# Mutation by Mutation at a STAS/SEC14 Domain Interface

The target is a STAS/SEC14 domain-containing protein from *Hymenobacter*; the binder is an 85-residue minibinder.

Target sequence: MHRIQLQHIGSMCDAHGNRLVELYYAPTRELLHVEWFGNITGREVIYVAQEFLKVQKQLNISVLLNDKSHATGDWTESMEWLEFDWLPQVLLEGLRAVAYVFSPDAGTHYASRDFSERVARHIPIRLFYDVPSASKWLNSQVRFNPNTGHGFAAQA

Starting binder sequence: DDDDDDDDDEEKEELIKELREEFARIFARAKKEREKLREFRRRRKENGDDDEDSDEVEKEYERRVQRLLEMLLDILALVREVREQ

A model of the two together, with the target as the first chain:
Amino acid sequence: MHRIQLQHIGSMCDAHGNRLVELYYAPTRELLHVEWFGNITGREVIYVAQEFLKVQKQLNISVLLNDKSHATGDWTESMEWLEFDWLPQVLLEGLRAVAYVFSPDAGTHYASRDFSERVARHIPIRLFYDVPSASKWLNSQVRFNPNTGHGFAAQA
Amino acid sequence: DDDDDDDDDEEKEELIKELREEFARIFARAKKEREKLREFRRRRKENGDDDEDSDEVEKEYERRVQRLLEMLLDILALVREVREQ
Repeated sequence: MHRIQLQHIGSMCDAHGNRLVELYYAPTRELLHVEWFGNITGREVIYVAQEFLKVQKQLNISVLLNDKSHATGDWTESMEWLEFDWLPQVLLEGLRAVAYVFSPDAGTHYASRDFSERVARHIPIRLFYDVPSASKWLNSQVRFNPNTGHGFAAQA
Repeated sequence: DDDDDDDDDEEKEELIKELREEFARIFARAKKEREKLREFRRRRKENGDDDEDSDEVEKEYERRVQRLLEMLLDILALVREVREQ
């Protein structure tokens, strides 16, 4: 339901062949939806984040819906790398906002909450407990679509 | 000259290229400073250095790393301005 207008563009598996993420792309919204599954680790977060950078260099992605609502685990060890390695690179490639989606389970989101608080002055980033709310907020973050007619971004 | 519109696009791409090169230089420096901070933290943990002098040295490394991140973000703001012109 919440993936209407989303194109499935790929999947990634963990080292055991189990589903790790599903990737969905909405080109008119410049949105990538990363849906996580299983008990994930910090190394797997880094692995997927590196693939995000590759995808971002090939596709126009300005907002990320980082959906960990089906995931458990502890990815605290990845947060410093995300802040100092990943974040500057994805911002350079055009990322403008991030929405996290969590289940209400304790402990699955506070590492990402700590990351969000530290980087909030550099990028709009918010935490949600449902995809529709996150998606709606991300729509408000894709500002001044090149087709808006401001004269310097007009398209033929 | 009506052909100046094509020159403007080439000028924008050249400026973005130069900004990306400056980004790469600052990013490499930031990674090196992060490695220094990580090594300082590791040695501090091994030695049990919990005093205020060690706290202040660590905070100075953290401030240097943070300043470099802010420089990267400044470059990114310029890239966005050029792309949106």

Every structure and every effect described here is computed from modelled interfaces, not measured in an experiment.

## 1. R34->F

Tried R34->F on the working design, which for now is the starting sequence; binding to the target drops, per the model. R34 sits on the binder's first helix, where it packs against the target's F84 and forms a salt bridge with the target's D85. The model gives no trustworthy placement for F34, so its new contacts can't be read. A likely reason for the drop is charge: phenylalanine has none to offer D85. The working design keeps R34.

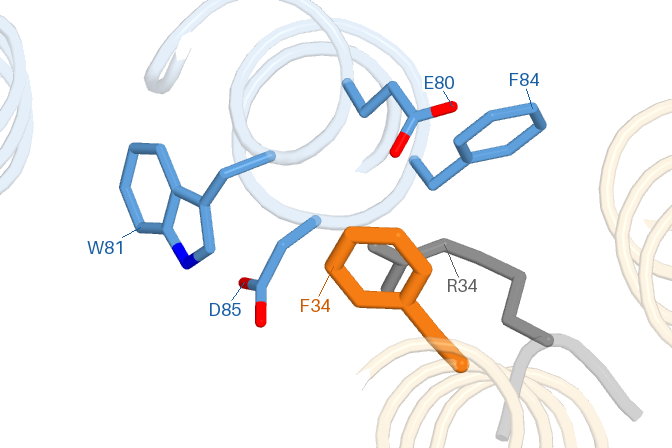
R34->F in close-up, with the old side chain in gray, the new one in orange and the target's E80, W81, F84 and D85 in blue. Only one of the repeated predictions is pictured each time, with dashes for its possible hydrogen bonds; the description keeps to bonds found in a majority of the models.

## 2. F23->N + L73->I

With F23->N + L73->I, the predicted interface with the target is plausibly less stable. F23, on helix 1, packs on the target's P88 and L92. L73, on helix 2, packs on the target's H122. Neither replacement settles into a reliable modelled position. Asparagine is polar and probably a poor match for the greasy P88 and L92, but the two mutations come together, so the loss can't be assigned to either. Both are dropped.

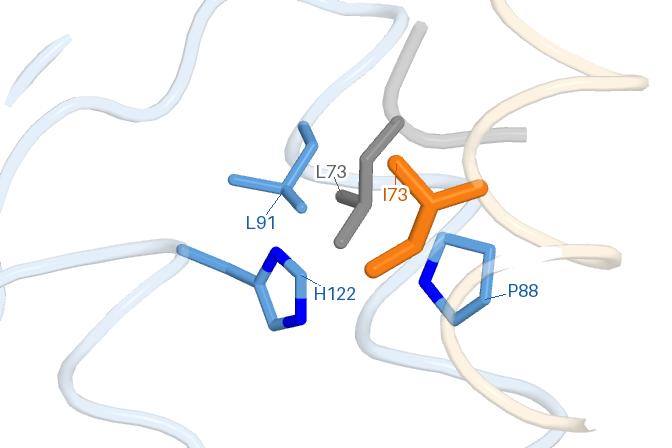
L73->I in close-up, with the target's P88, L91 and H122.

## 3. K31->L + R80->I

I'd call K31->L + R80->I a loser for binding the target, going by the prediction. Both positions start at the edge of the interface: K31 on helix 1 only grazes the target's D85, and R80 on helix 2 makes slight contact with L91, L95 and R96. The modelled poses of L31 and I80 are too uncertain to interpret. The variant removes two positive charges, and losing the one near acidic D85 may hurt, though the pair doesn't show which mutation matters. The working design is unchanged.

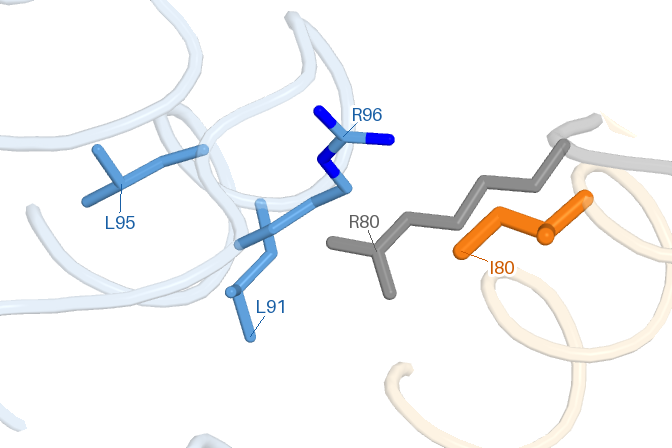
R80->I in close-up, beside the target's L91, L95 and R96.

## 4. R20->Y + L69->V

Against the target, the R20->Y + L69->V form is predicted to perform far worse than the working design. On helix 1, R20 packs on the target's L92 and pairs with the acidic E93 in a salt bridge. On helix 2, L69 packs on F84. Tyrosine can't replace arginine's positive charge, and valine is smaller than leucine, so either change could contribute. With no dependable pose for the new side chains, the split stays open. Neither mutation is kept.

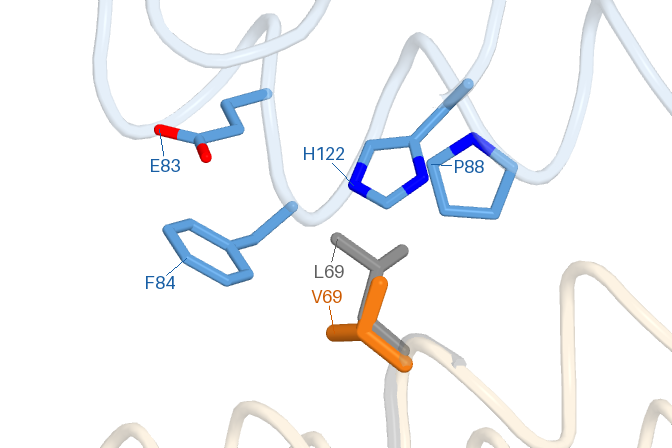
L69->V in close-up, the variant laid onto the earlier design's pose, with the target's E83, F84, P88 and H122.

## 5. F27->L + L72->F

Tried F27->L + L72->F; binding to the target drops a long way, per the model. F27 lies on helix 1 against the target's D85 and Q89, while L72 lies on helix 2 against P88. The variant removes an aromatic ring from one helix and adds one to the other. Both new side chains are modelled without confidence, so the contacts don't explain the large loss or say which mutation drives it. The working design keeps F27 and L72.

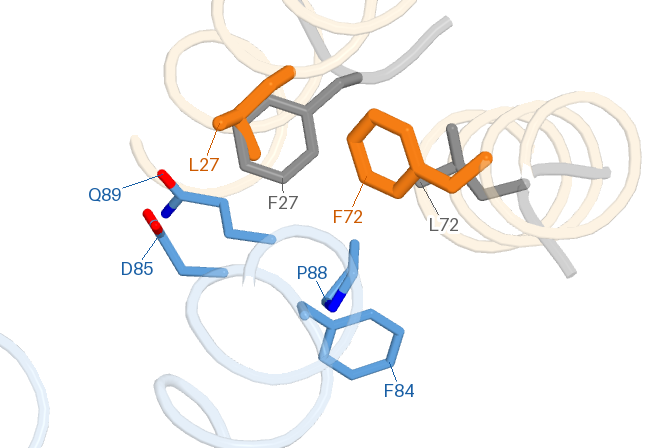
F27->L and L72->F in close-up, with the target's F84, D85, P88 and Q89.

## 6. K31->Y

The interface with the target after K31->Y is plausibly less stable, according to the prediction. This time position 31 changes alone. The lysine's contact with the target's D85 is slight, yet replacing it still costs something. The tyrosine has no well-defined modelled position, but it is uncharged at neutral pH, so a lost attraction to acidic D85 is a reasonable inference. K31 stays.

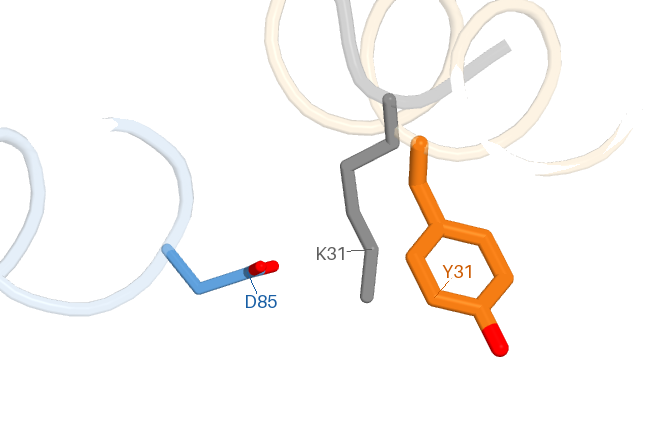
K31->Y in close-up, with the target's D85.

## 7. R34->H + V79->F

I'd call R34->H + V79->F a predicted loser for binding the target. R34 again gives up its packing on the target's F84 and its salt bridge with D85. V79, on helix 2, begins with only a light touch on L92. Histidine is usually mostly neutral near physiological pH, so it is probably a weaker partner for D85 than arginine. The model is unsure where either new side chain goes, and V79->F may share the blame. Both mutations are discarded.

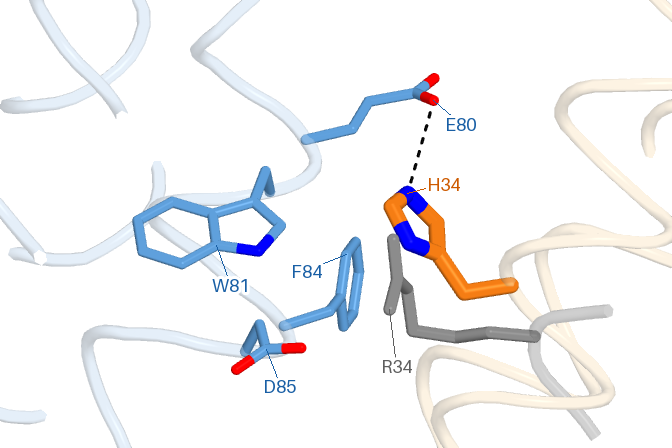
R34->H in close-up, with the target's E80, W81, F84 and D85.

## 8. L73->M

Against the target, the L73->M form is predicted to perform far better than the working design. On helix 2, L73 packs on the target's H122 alone. M73 keeps that contact and adds L87, P88 and L91, a largely hydrophobic group. Methionine's longer, unbranched side chain plausibly helps it reach more of this surface while staying nonpolar. L73->M is carried forward, and every later variant is built on it until the working design changes again.

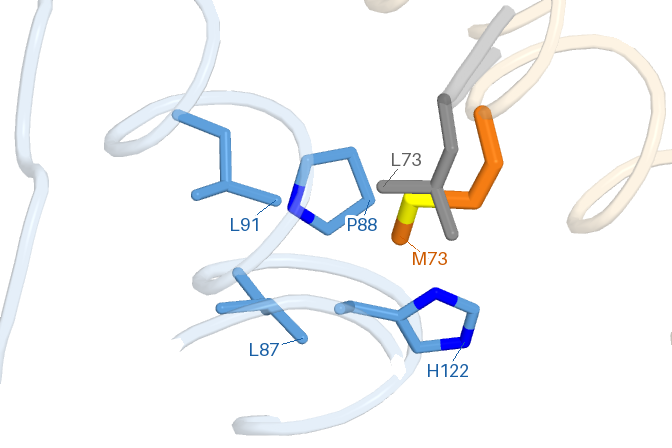
L73->M in close-up, with the target's L87, P88, L91 and H122.

## 9. R34->F

Tried R34->F again, now alongside M73; binding to the target drops, per the model. This time the phenylalanine has a readable pose, packing on the target's E80, W81 and F84. R34 had packed on F84 and D85 and held a salt bridge with D85. So the ring finds partners, but they don't appear to make up for the lost charge pairing. The working design keeps R34.

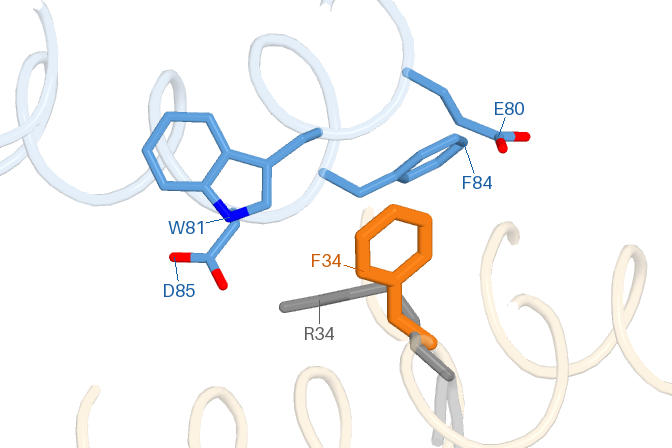
R34->F in close-up in the M73 background, with the target's E80, W81, F84 and D85.

## 10. L72->V + M73->V

The interface with the target after L72->V + M73->V is plausibly as stable as before, on prediction. V72 keeps only a faint contact with the target's P88. V73 retains H122 but loses L87, P88 and L91. The pose also shifts: the binder's F23 now packs on Q89 and F27 on P88, while R41 loses its salt bridge with E80 and V65 its packing on F84. The new contacts may offset the lost ones. With no gain predicted, L72 and M73 remain.

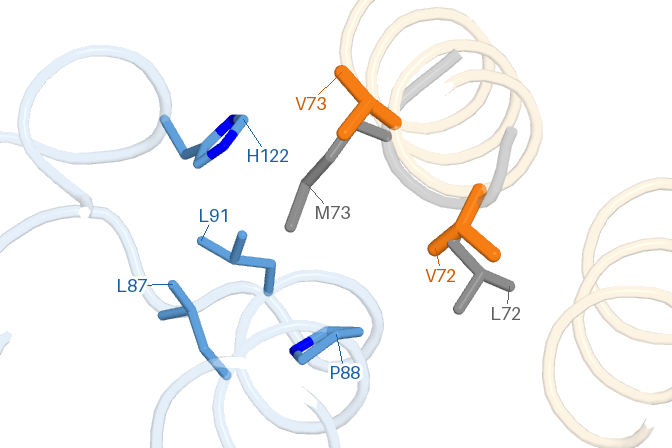
L72->V and M73->V in close-up, with the target's L87, P88, L91 and H122.

## 11. F27->Y

I'd call F27->Y a loser for binding the target, and by a large predicted margin. Yet the contacts look good: Y27 still packs on the target's D85 and Q89, as F27 does, and it adds hydrogen bonds to both. Nothing in that list explains the drop. The variant is a useful reminder that more listed contacts need not mean a better predicted binder. F27 stays.

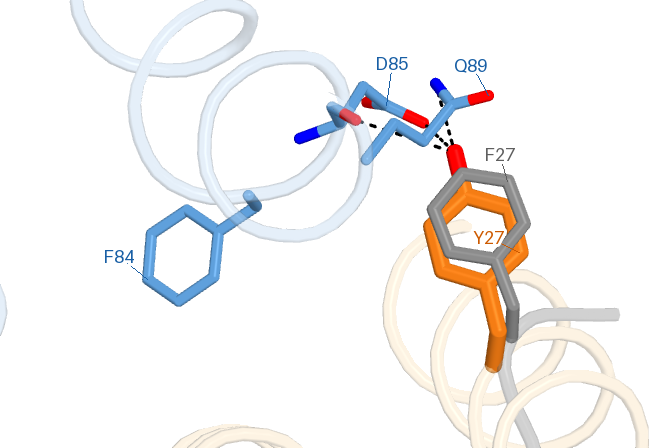
F27->Y in close-up, with the target's F84, D85 and Q89.

## 12. R34->I

Against the target, the R34->I form is predicted to perform far worse than the working design. Isoleucine is hydrophobic and uncharged, so it can't form the salt bridge that R34 makes with the target's D85, which is the likeliest source of the loss. Its own placement is too uncertain to show what it touches instead. R34 is retained.

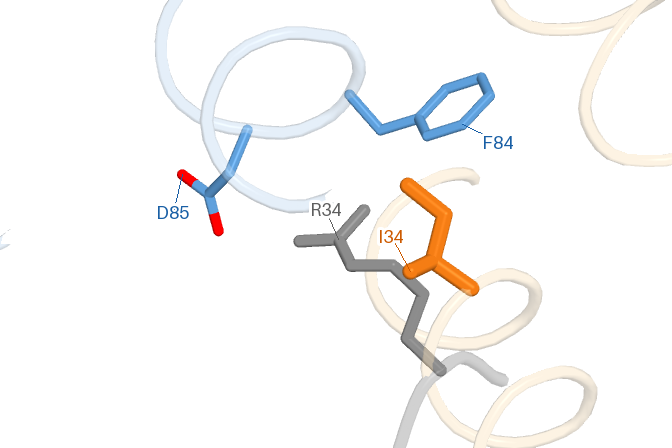
R34->I in close-up, with the target's F84 and D85.

## 13. F23->L + E84->I

Tried F23->L + E84->I; binding to the target drops sharply, per the model. F23 packs on the target's P88 and L92, whereas E84, near the end of helix 2, has no steady target contact in the working design. Leucine stays hydrophobic but lacks the aromatic ring, which may matter at position 23. Neither new side chain is placed reliably, and E84->I could also contribute. Both mutations are rejected.

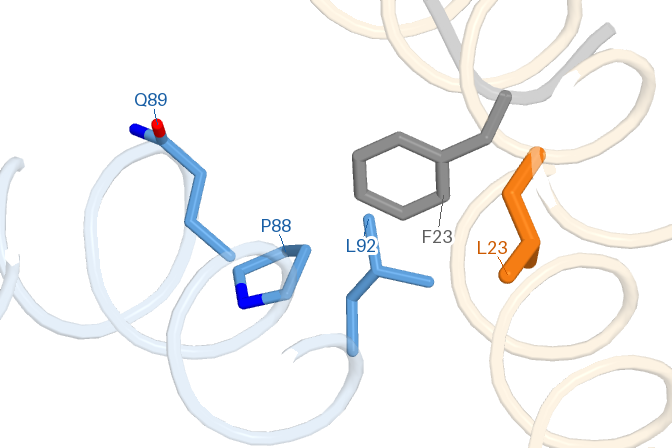
F23->L in close-up, with the target's P88, Q89 and L92.

## 14. L72->S

The interface with the target after L72->S is plausibly much less stable, as predicted. L72 packs on the target's P88. Serine is smaller and polar, so it probably gives up hydrophobic contact there, although its modelled pose isn't firm enough to confirm this. Because the mutation stands alone, the loss belongs to position 72. L72 remains.

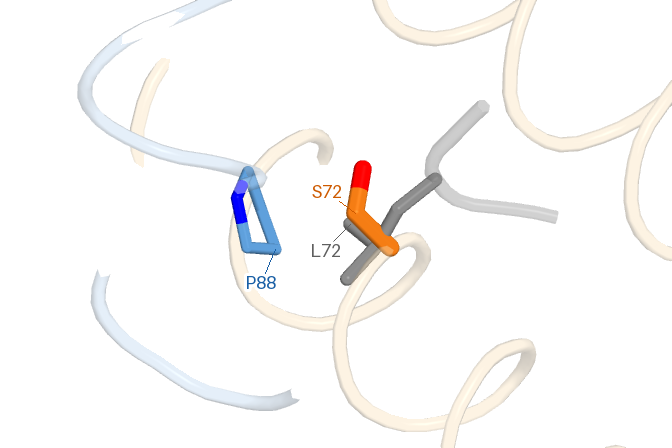
L72->S in close-up, with the target's P88.

## 15. R34->L

I'd call R34->L a predicted loser for binding the target. L34 has a readable pose, but it packs only on the target's E80. The arginine's contacts with F84 and D85 disappear, along with the salt bridge to D85. An uncharged side chain beside acidic E80 is plausibly a poor exchange. The working design still carries R34.

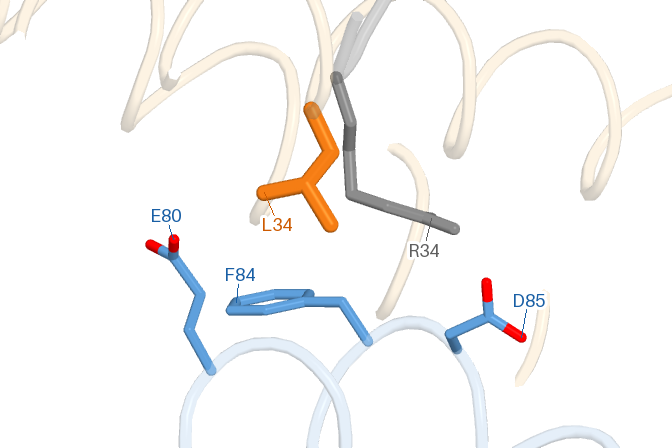
R34->L in close-up, with the target's E80, F84 and D85.

## 16. F23->R + R83->E

Against the target, the F23->R + R83->E form is predicted to perform far worse than the working design. F23 packs on the target's P88 and L92, and on helix 2 the side chain of R83 hydrogen-bonds to the backbone of L92. The variant puts a charge where a hydrophobic ring was and reverses the charge at 83. Either could do harm, and the model places neither replacement with confidence. Neither is adopted.

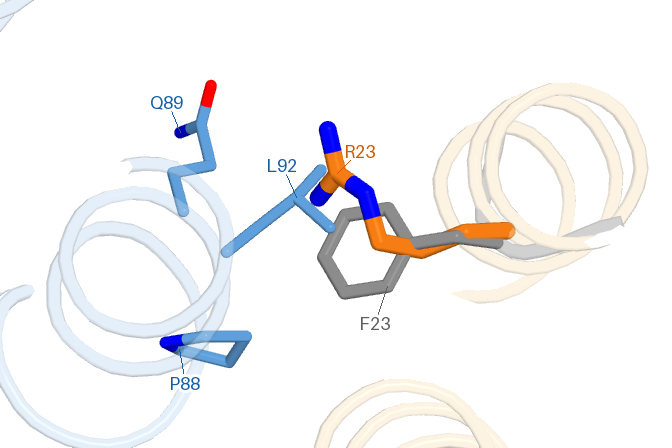
F23->R in close-up, the variant laid onto the earlier design's pose, with the target's P88, Q89 and L92.

## 17. A30->Q + Q66->R

Tried A30->Q + Q66->R; binding to the target rises, per the model. A30, on helix 1, has no steady target contact, while Q30 packs on the target's F84. Q66, on helix 2, barely meets F84; R66 packs on it and forms a salt bridge with E83. R66 also lies near the target's R118, a like charge that may take back some of the benefit. The new contacts plausibly account for the gain, but the pair doesn't reveal each mutation's share. Both are carried forward.

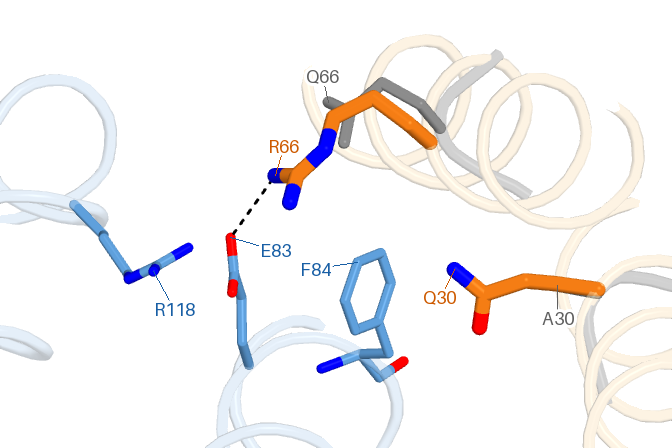
A30->Q and Q66->R in close-up, with the target's E83, F84 and R118.

## The final design

The best design overall is the starting sequence with L73->M, A30->Q and Q66->R. It is predicted to be far better than the start, with a confidently modelled interface.

Final binder sequence: DDDDDDDDDEEKEELIKELREEFARIFARQKKEREKLREFRRRRKENGDDDEDSDEVEKEYERRVRRLLEMLMDILALVREVREQ

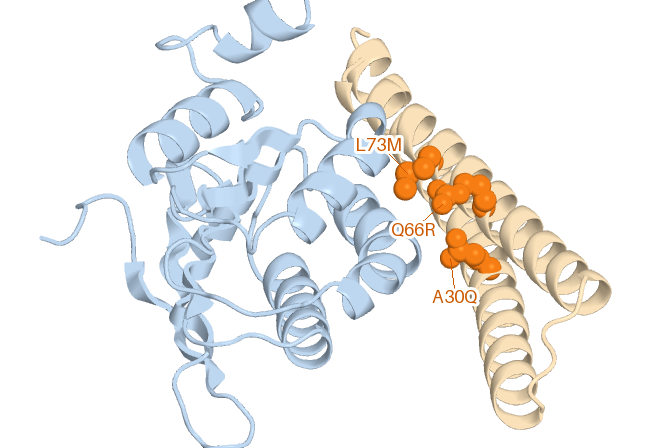
The whole final complex, with the target in pale blue, the binder in pale orange and the side chains that differ from the start as orange spheres.

## What this target wants from a binder

The predictions favor two binder helices that combine a hydrophobic core with well-placed charges.

For the core, they favor nonpolar side chains against the target's F84, L87, P88, L91 and L92. Position 73 suits methionine better than leucine, though valine holds level when paired with L72->V. Position 72 should stay hydrophobic: serine alone is costly, while phenylalanine was tested only alongside F27->L. Phenylalanine is the safest choice at 27, since even tyrosine loses heavily. It also looks best at 23, but every replacement there came with a second mutation.

For the charges, the predictions favor basic side chains facing the target's acidic residues. Arginine at 34, opposite D85, has the clearest support: phenylalanine, isoleucine and leucine each lose on their own, and histidine loses in a pair. Lysine at 31 also appears worth keeping near D85. Arginine at 66 can reach E83, and arginine at 20 pairs with E93, though both were tested only in pairs.

What to avoid is trading these basic residues for greasy or aromatic ones, or placing polar groups against P88. New contacts alone are not a safe guide either, as F27->Y shows.